# Side chains at a nanobody interface

The target is a DUF427 domain-containing protein: MQAIWNDTVIAESDDTVVVEGNHYFPIDSIKKEYFEKTDMTSFCGWKGMANYYSVTVNGKTNKDCAWYYAEPNDAAMKIKDMVAFWNGVEVK

The starting nanobody, numbered sequentially rather than by an antibody scheme, is: QLQLVESGGGLVQAGGSLRLSCTASGSFAAMGWFRQGPGKEREFVAVIDSIDGTTYYVDSVKGRFTISRDNAKNTLYLQMNSLKSEDTAVYYCAAYRRNSPPKDYWGKGTRVTVSS

Predicted starting complex, target first:
């Protein structure tokens, strides 16, 4: 699986976990130079509180386009710290 | 319009059984049940992933509760067996969309009261 923003592969792994139709990428599979943590959070009742990254490639920023769970609820421990994408990030 | 409507709550004696239903008006990637007892925070009960059918339960209900879904009726079920007084709560249906940031969609709840 690959995640792509602004024509650039920003994450790549054969070990993604699929939950609710979203591919969760291992944290060590992301190209961290493109990622910046933000102060956005959201809450999922069964997975817990999500934290967010923005992704910048060649000066083009996609704000809050990636999420992860640093302290997931017990039911979602298998995706702890793994990164999922939305908002125009292509996952193929 | 995304709507979740729970039904099947009621009064039941300890050791008894009850089946909750939740009918959804939209398509979801996963659905689940939460509950809130008097004076307590809402807690997770069970979830089923609509994509691969994987289920997960809170430990306190394992072996007693069974989550299932009828895709043709777009309906989620919770079969609750061997009910205990600590299962008394308002039970909420929850749903989760595909390819979206994590966000719960909630129903209005159905009350379950387990008498001794």
């Amino acid at each position: 699986m690959q995640a792509i923003w602004n024509d650039t592969v920003i994450a790549e792994s054969d070990d993604t976990v699929v939950v609710e139709g979203n591919h969760y990428f291992p944290i060590d599979s992301i190209k961290k130079e493109y990622f910046e943590k933000t102060d956005m959070t959201s809450f999922c009742g069964w997975k817990g509180m999500a934290n967010y990254y923005s992704v910048t490639v060649n000066g083009k920023t996609n704000k809050d386009c990636a999420w992860y769970y640093a302290e997931p609820n017990d039911a979602a421990m298998k995706i702890k710290d793994m990164v999922a994408f939305w908002n125009g990030v292509e996952v193929k | 319009q995304l709507q979740l409507v729970e039904s099947g709550g009621g009064l039941v004696q300890a050791g008894g059984s009850l089946r909750l239903s939740c009918t959804a008006s939209g398509s979801f990637a996963a659905m689940g049940w939460f509950r809130q007892g008097p004076g307590k925070e809402r807690e997770f009960v069970a979830v089923i992933d609509s994509i691969d059918g994987t289920t997960y339960y809170v430990d306190s209900v394992k072996g007693r509760f069974t989550i299932s879904r009828d895709n043709a009726k777009n309906t989620l079920y919770l079969q609750m067996n061997s009910l205990k007084s600590e299962d008394t709560a308002v039970y909420y249906c929850a749903a989760y969309r595909r390819n979206s940031p994590p966000k719960d969609y909630w129903g209005k709840g159905t009350r379950v009261t387990v008498s001794s």

All structures and effects on binding described here are computed, not measured.

## CDR2 and CDR3

The first mutant carries Asp49→His in the binder's CDR2. The starting design is our template, the best design so far, but it has no reliable placement on the target, so its contacts are unknown. Predicted affinity is lower. The mutant cannot be placed either, which leaves the loss unexplained.

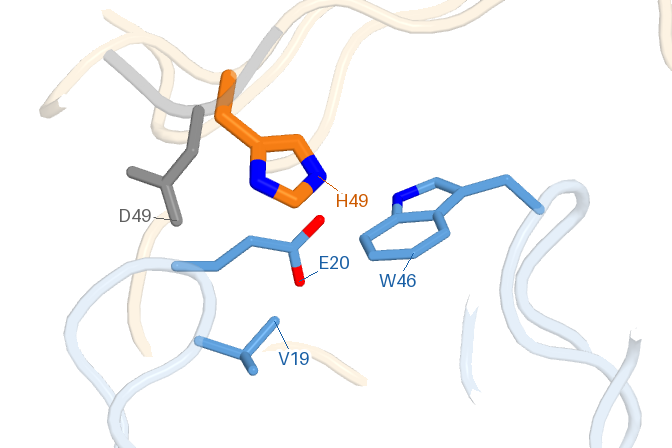
Asp49→His near target Val19, Glu20 and Trp46, with the old side chain gray, the new one orange and target residues blue. Here and below, any dashes link polar atoms that lie close in one sampled model; the discussion ignores those that don't recur across predictions.

Tyr96→Ala trims a large aromatic side chain, also without known partners, at the start of CDR3. The result is a predicted loss. No dependable structure shows why, but simply removing bulk here does not help.

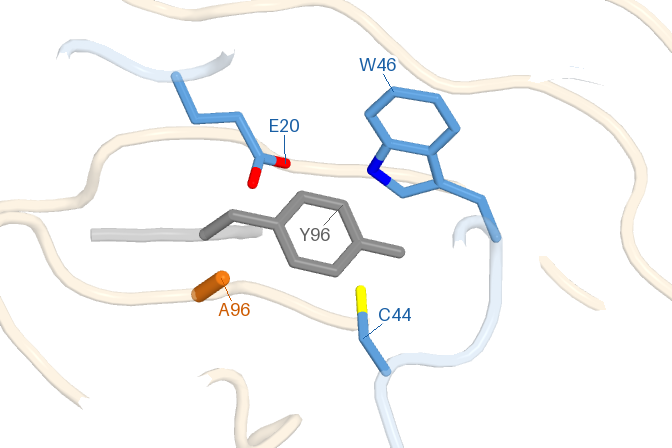
Tyr96→Ala near target Glu20, Cys44 and Trp46.

Further along CDR3, Arg98→Asn removes a charge and Pro101→Phe adds an aromatic ring. This mutant is expected to be a weaker binder. Its placement remains uncertain, and the two effects cannot be separated.

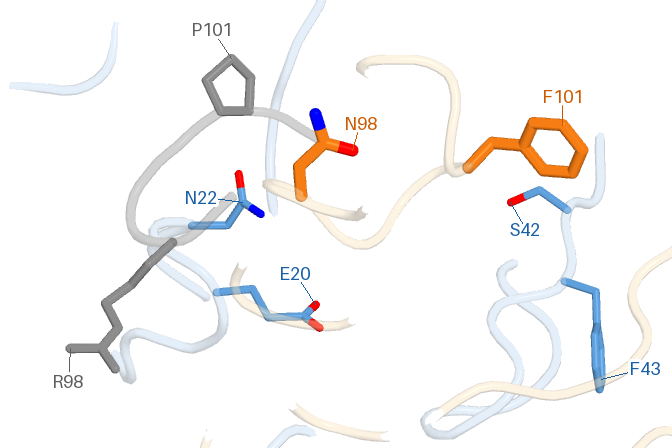
Arg98→Asn and Pro101→Phe near target Glu20, Asn22, Ser42 and Phe43, with the old binder overlaid on the new pose.

The next mutant combines Ile51→Met in CDR2 with Tyr96→Ile, again at residues with no assignable contacts. It brings a predicted gain and becomes the template. The nanobody now has a defined position: Met51 lies against target Glu20 and Gly21, and Ile96 against target Cys44. Isoleucine may offer a useful size between alanine and tyrosine, although this pair alone cannot tell us which swap matters.

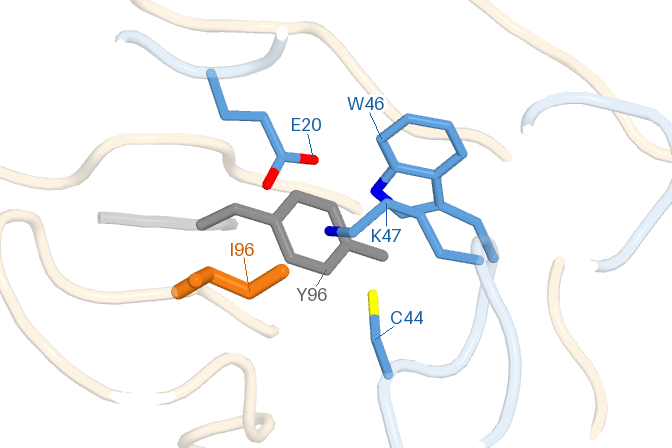
Tyr96→Ile near target Glu20, Cys44, Trp46 and Lys47.

## Around target Trp86 and Ala75

Asn99→Gln lengthens a binder amide that only grazes target Trp86. Predicted affinity falls. The mutant has no trustworthy placement, and so marginal a contact does little to explain that.

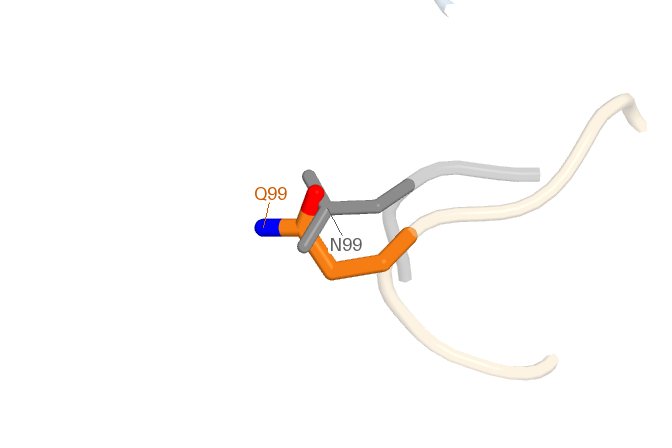
Asn99→Gln, with no target residue close enough to draw.

Binder Tyr56, just past CDR2, rests on target Ala75. With Tyr56→Pro, the predicted loss is large, and the complex is no longer well defined. Proline removes both the aromatic surface and the backbone NH, so it may cost packing and distort the local strand.

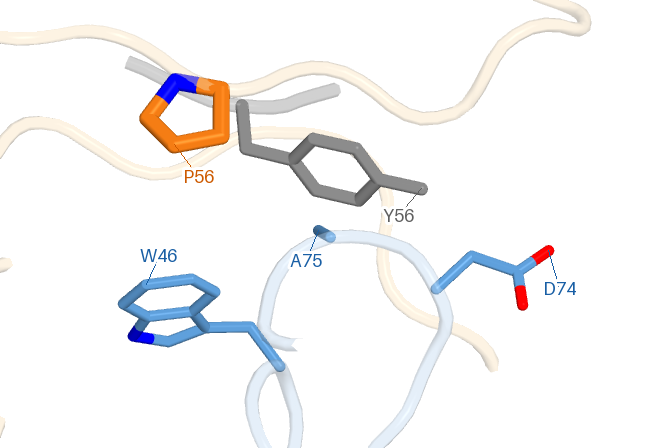
Tyr56→Pro near target Trp46, Asp74 and Ala75.

Pro101→Ile changes a CDR3 residue that sits against target Tyr52 and Trp86. Predicted affinity is much higher, and the swap joins the template. Ile101 keeps both aromatic partners and also reaches target Met40. A branched hydrocarbon probably covers this hydrophobic patch more fully, and releasing proline's backbone constraint may contribute.

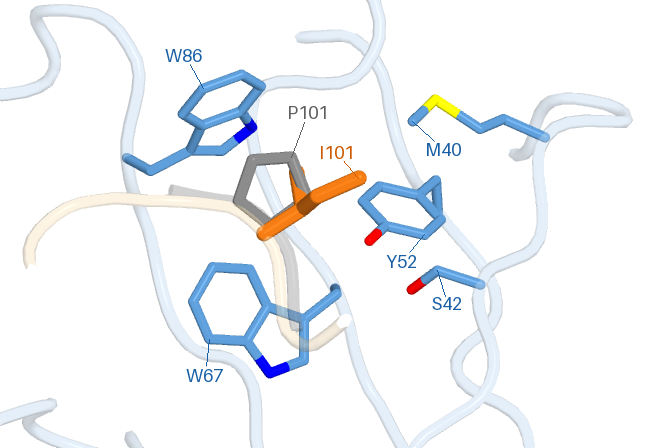
Pro101→Ile near target Met40, Tyr52 and Trp86.

## CDR3 along target residues 40 to 46

Binder Ile96 now touches target Cys44 and Trp46, and Ile96→Tyr restores the starting residue. The mutant is expected to be a far weaker binder, which isolates the value of isoleucine here. Tyrosine keeps both partners, but other contacts shift. Binder Tyr56 gains contacts with target Trp46 and Lys78, while binder Ala30 leaves Trp46 and binder Asp104 loses its backbone hydrogen bond to target Phe43. The larger ring seems to change how the whole nanobody sits.

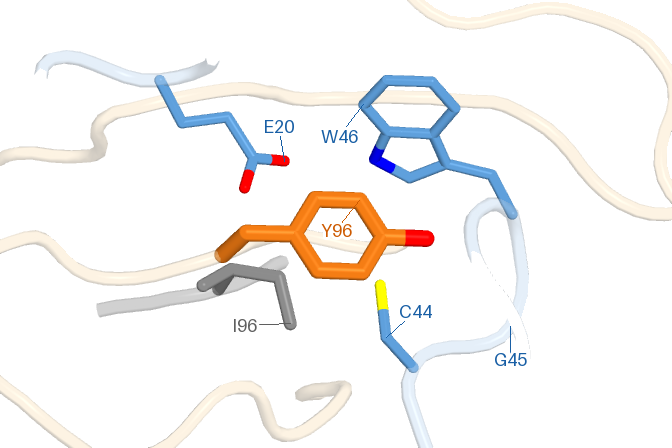
Ile96→Tyr near target Glu20, Cys44, Gly45 and Trp46.

Ile101→Tyr and Pro102→Ala come together. In the template, Ile101 covers target Met40, Tyr52 and Trp86, while Pro102 lies against target Trp67 and Tyr69 and hydrogen-bonds through its backbone to target Ser42. A large predicted loss follows, with no reliable placement. Tyrosine may crowd its patch, or alanine may supply too little surface and rigidity.

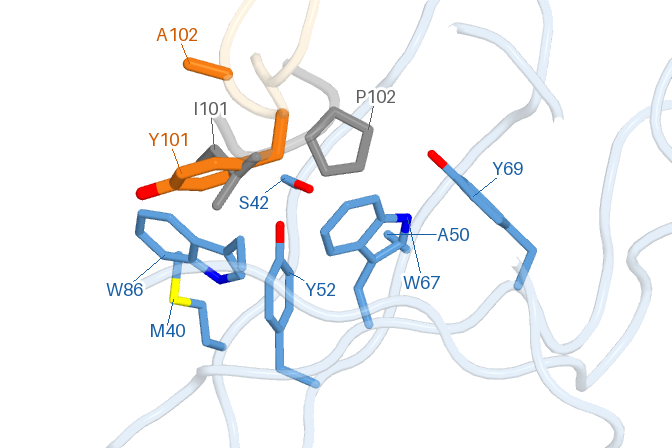
Ile101→Tyr and Pro102→Ala near target Met40, Ser42, Tyr52, Trp67, Tyr69 and Trp86.

Ile96→Arg puts a long, positive side chain where isoleucine meets target Cys44 and Trp46. Predicted affinity is much lower. Arg96 retains Cys44 and forms a salt bridge with target Glu20, but also approaches the positive target Lys47. Target Trp46 loses contact with binder positions 30, 34 and 96. The salt bridge apparently cannot repay the lost packing and nearby repulsion.

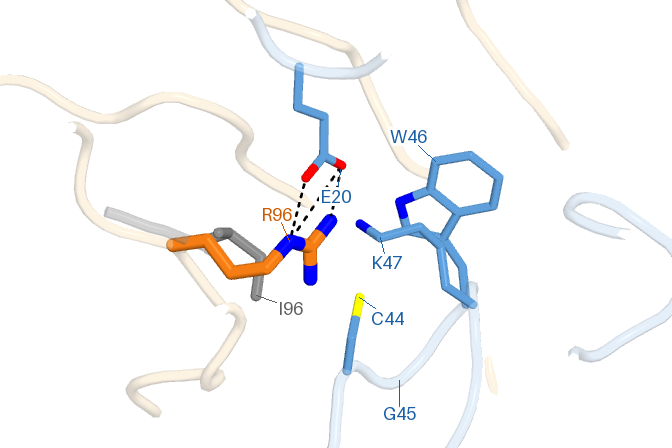
Ile96→Arg near target Glu20, Cys44, Trp46 and Lys47.

Binder Asp104 pairs backbone to backbone with target Phe43, touches target Cys44 and hydrogen-bonds to the backbone of target Gly45. Asp104→Tyr gives a large predicted loss and an uncertain complex. A short carboxylate is well suited to accepting a hydrogen bond from a nearby backbone, and a bulky ring probably cannot reproduce that geometry.

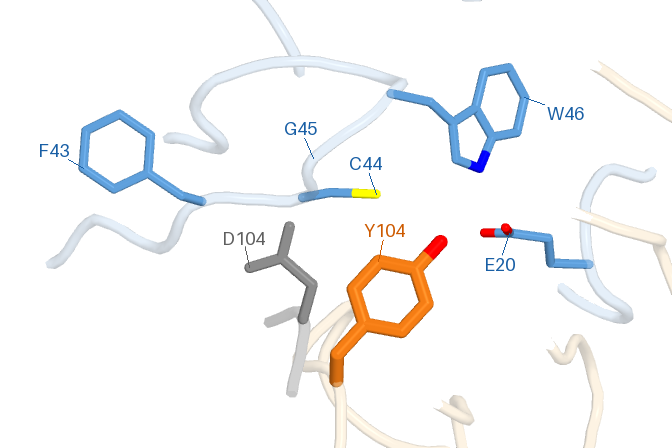
Asp104→Tyr near target Phe43, Cys44, Gly45 and Trp46.

## CDR1 and the neighbouring CDR3

Ala30→Val enlarges a CDR1 residue tucked against target Glu20 and Trp46. We can expect a much weaker binder from this swap. The new contacts cannot be assigned, but the space may be too tight for a branched side chain.

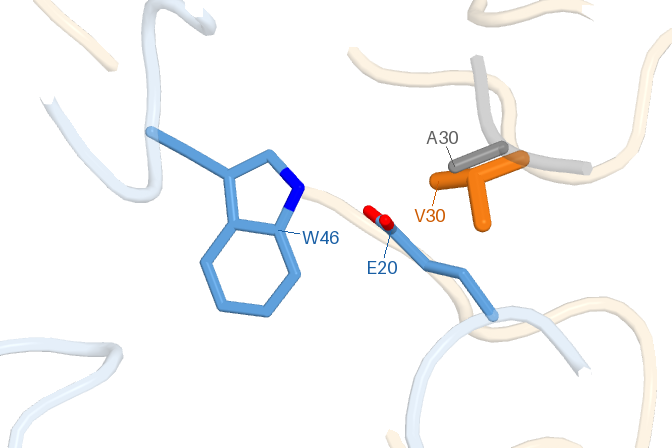
Ala30→Val near target Glu20 and Trp46.

Phe28→Leu alters a CDR1 residue with no persistent target contact. Predicted affinity is higher, and Leu28 enters the template. Leucine has no regular target partner either, so contacts do not explain the gain. An effect on the loop's own shape is one possibility.

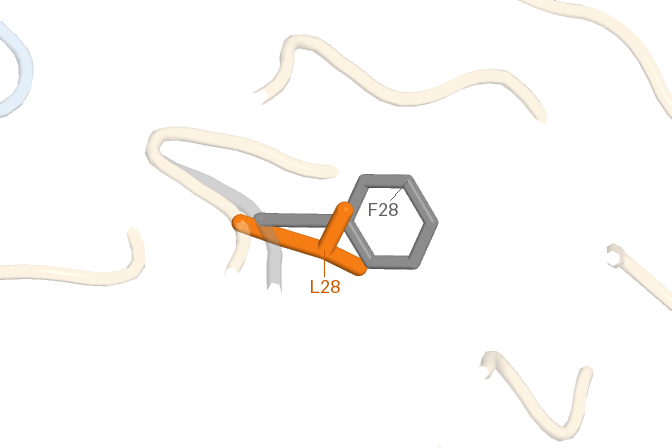
Phe28→Leu, with no target residue close enough to draw.

On this template, Ile96→Tyr again replaces the isoleucine lying against target Cys44 and Trp46. The predicted loss is large. Tyr96 hydrogen-bonds to target Glu20 and Lys47 and touches Glu20 and Cys44, but both it and binder Ala30 lose Trp46. Binder Tyr56 moves from target Asp74 and Ala75 to target Trp46 and Lys78. The added hydrogen bonds appear to come at the expense of overall fit.

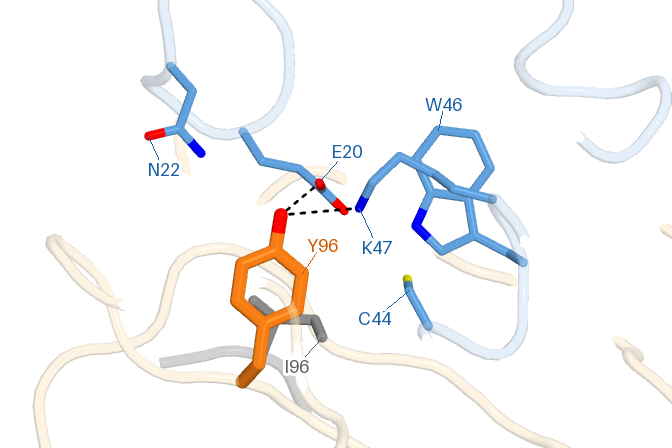
Ile96→Tyr near target Glu20, Asn22, Cys44, Trp46 and Lys47.

Binder Ser100 only brushes target Trp67 and Trp86. With Ser100→Met, predicted affinity drops sharply. Methionine does settle against Trp86, but binder Ala30 and Phe34 lose target Trp46, and binder Tyr56 trades target Asp74 for target Trp46 and Lys78. As at position 96, extra bulk seems to make a local contact while displacing others.

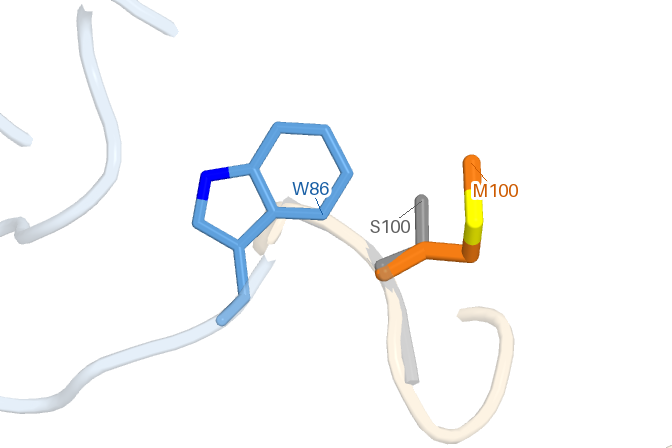
Ser100→Met near target Trp86.

Ala29→Arg is paired with Ile96→Tyr. The template's Ala29 touches target Glu20, and its Ile96 touches target Cys44 and Trp46. This mutant is expected to bind far more weakly. Arg29 finds no lasting partner, Tyr96 rests only on Glu20, binder Ala30 loses Trp46, and binder Tyr56 loses target Asp74. Tyrosine alone already causes a large predicted loss, so we learn only that arginine does not rescue it.

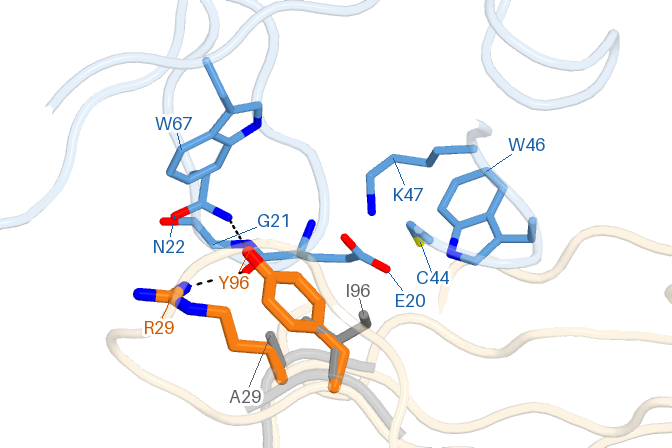
Ala29→Arg and Ile96→Tyr near target Glu20, Cys44 and Trp46.

## The CDR2 region and the end of CDR3

Met51→Phe and Lys103→Arg change two binder residues: the methionine against target Glu20 and Gly21, and a lysine that skims target Ser42 and Phe43. Predicted affinity is essentially unchanged, and the template stays. Phe51 keeps the same partners, while Arg103 lightly touches Phe43. Both positions may tolerate similar chemistry, though opposing effects could also cancel.

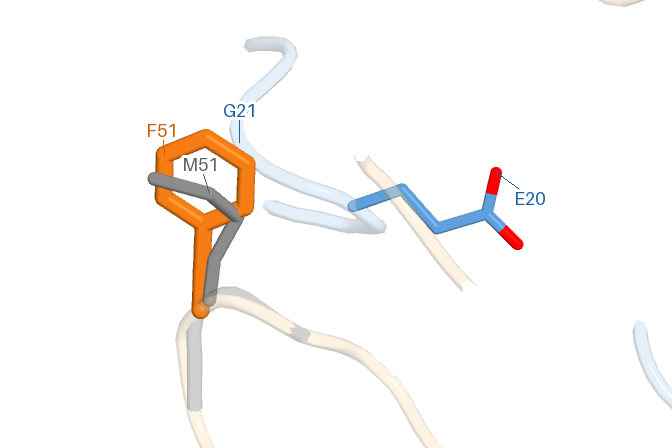
Met51→Phe near target Glu20 and Gly21.

Tyr56→Leu accompanies Pro102→Ser. Binder Tyr56 lies on target Asp74 and Ala75, while Pro102 meets target Trp67 and Tyr69 and bonds through its backbone to target Ser42. The pair produces a large predicted loss and cannot be placed reliably. Losing either ring could reduce packing, and serine could loosen CDR3, but neither swap is tested alone.

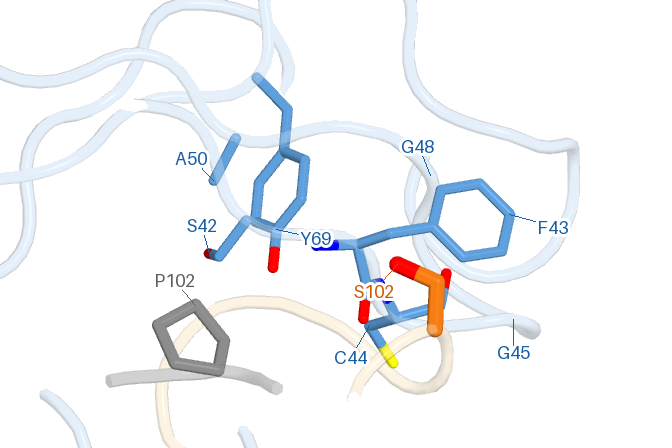
Pro102→Ser near target Ser42, Phe43 and Tyr69, with the mutant overlaid on the earlier design's pose.

## The whole interface

The best design in the series carries Phe28→Leu, Ile51→Met, Tyr96→Ile and Pro101→Ile. Its predicted affinity is much higher than that of the start, and its interface is modelled with confidence.

Its sequence is: QLQLVESGGGLVQAGGSLRLSCTASGSLAAMGWFRQGPGKEREFVAVIDSMDGTTYYVDSVKGRFTISRDNAKNTLYLQMNSLKSEDTAVYYCAAIRRNSIPKDYWGKGTRVTVSS

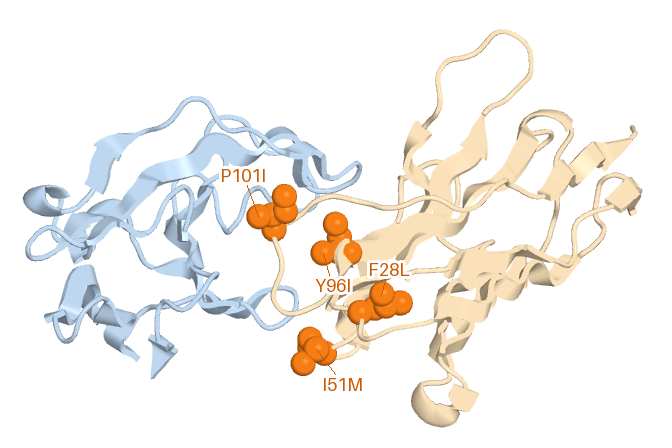
The final complex, with the target pale blue, the binder pale orange and side chains that differ from the start as orange spheres.

The predictions favor medium-sized, branched hydrophobic side chains at two binder positions: Ile96 against target Cys44 and Trp46, and Ile101 against target Met40, Tyr52 and Trp86. Single swaps support both. They also support Leu28, whose effect is presumably indirect, whereas Met51 is never isolated and phenylalanine may serve there too.

Around these, the modelled interface surrounds target Trp46 with the binder's small Ala30 and its hydrophobic framework residues Phe34, Phe44 and Val47. Binder Asp49 and Asp104 supply short hydrogen-bonding groups to the target backbone at Glu20 and Gly45, respectively. The rings of binder Tyr56 and Pro102 also look worth keeping, although the evidence for Pro102 comes only from paired swaps.

The predictions disfavor extra bulk at binder positions 30, 96, 100 and 104, and proline at 56. Above all, they favor preserving the fit around target Trp46: every mutant seen to separate it from binder Ala30 has much lower predicted affinity, even when it adds a hydrogen bond or a salt bridge.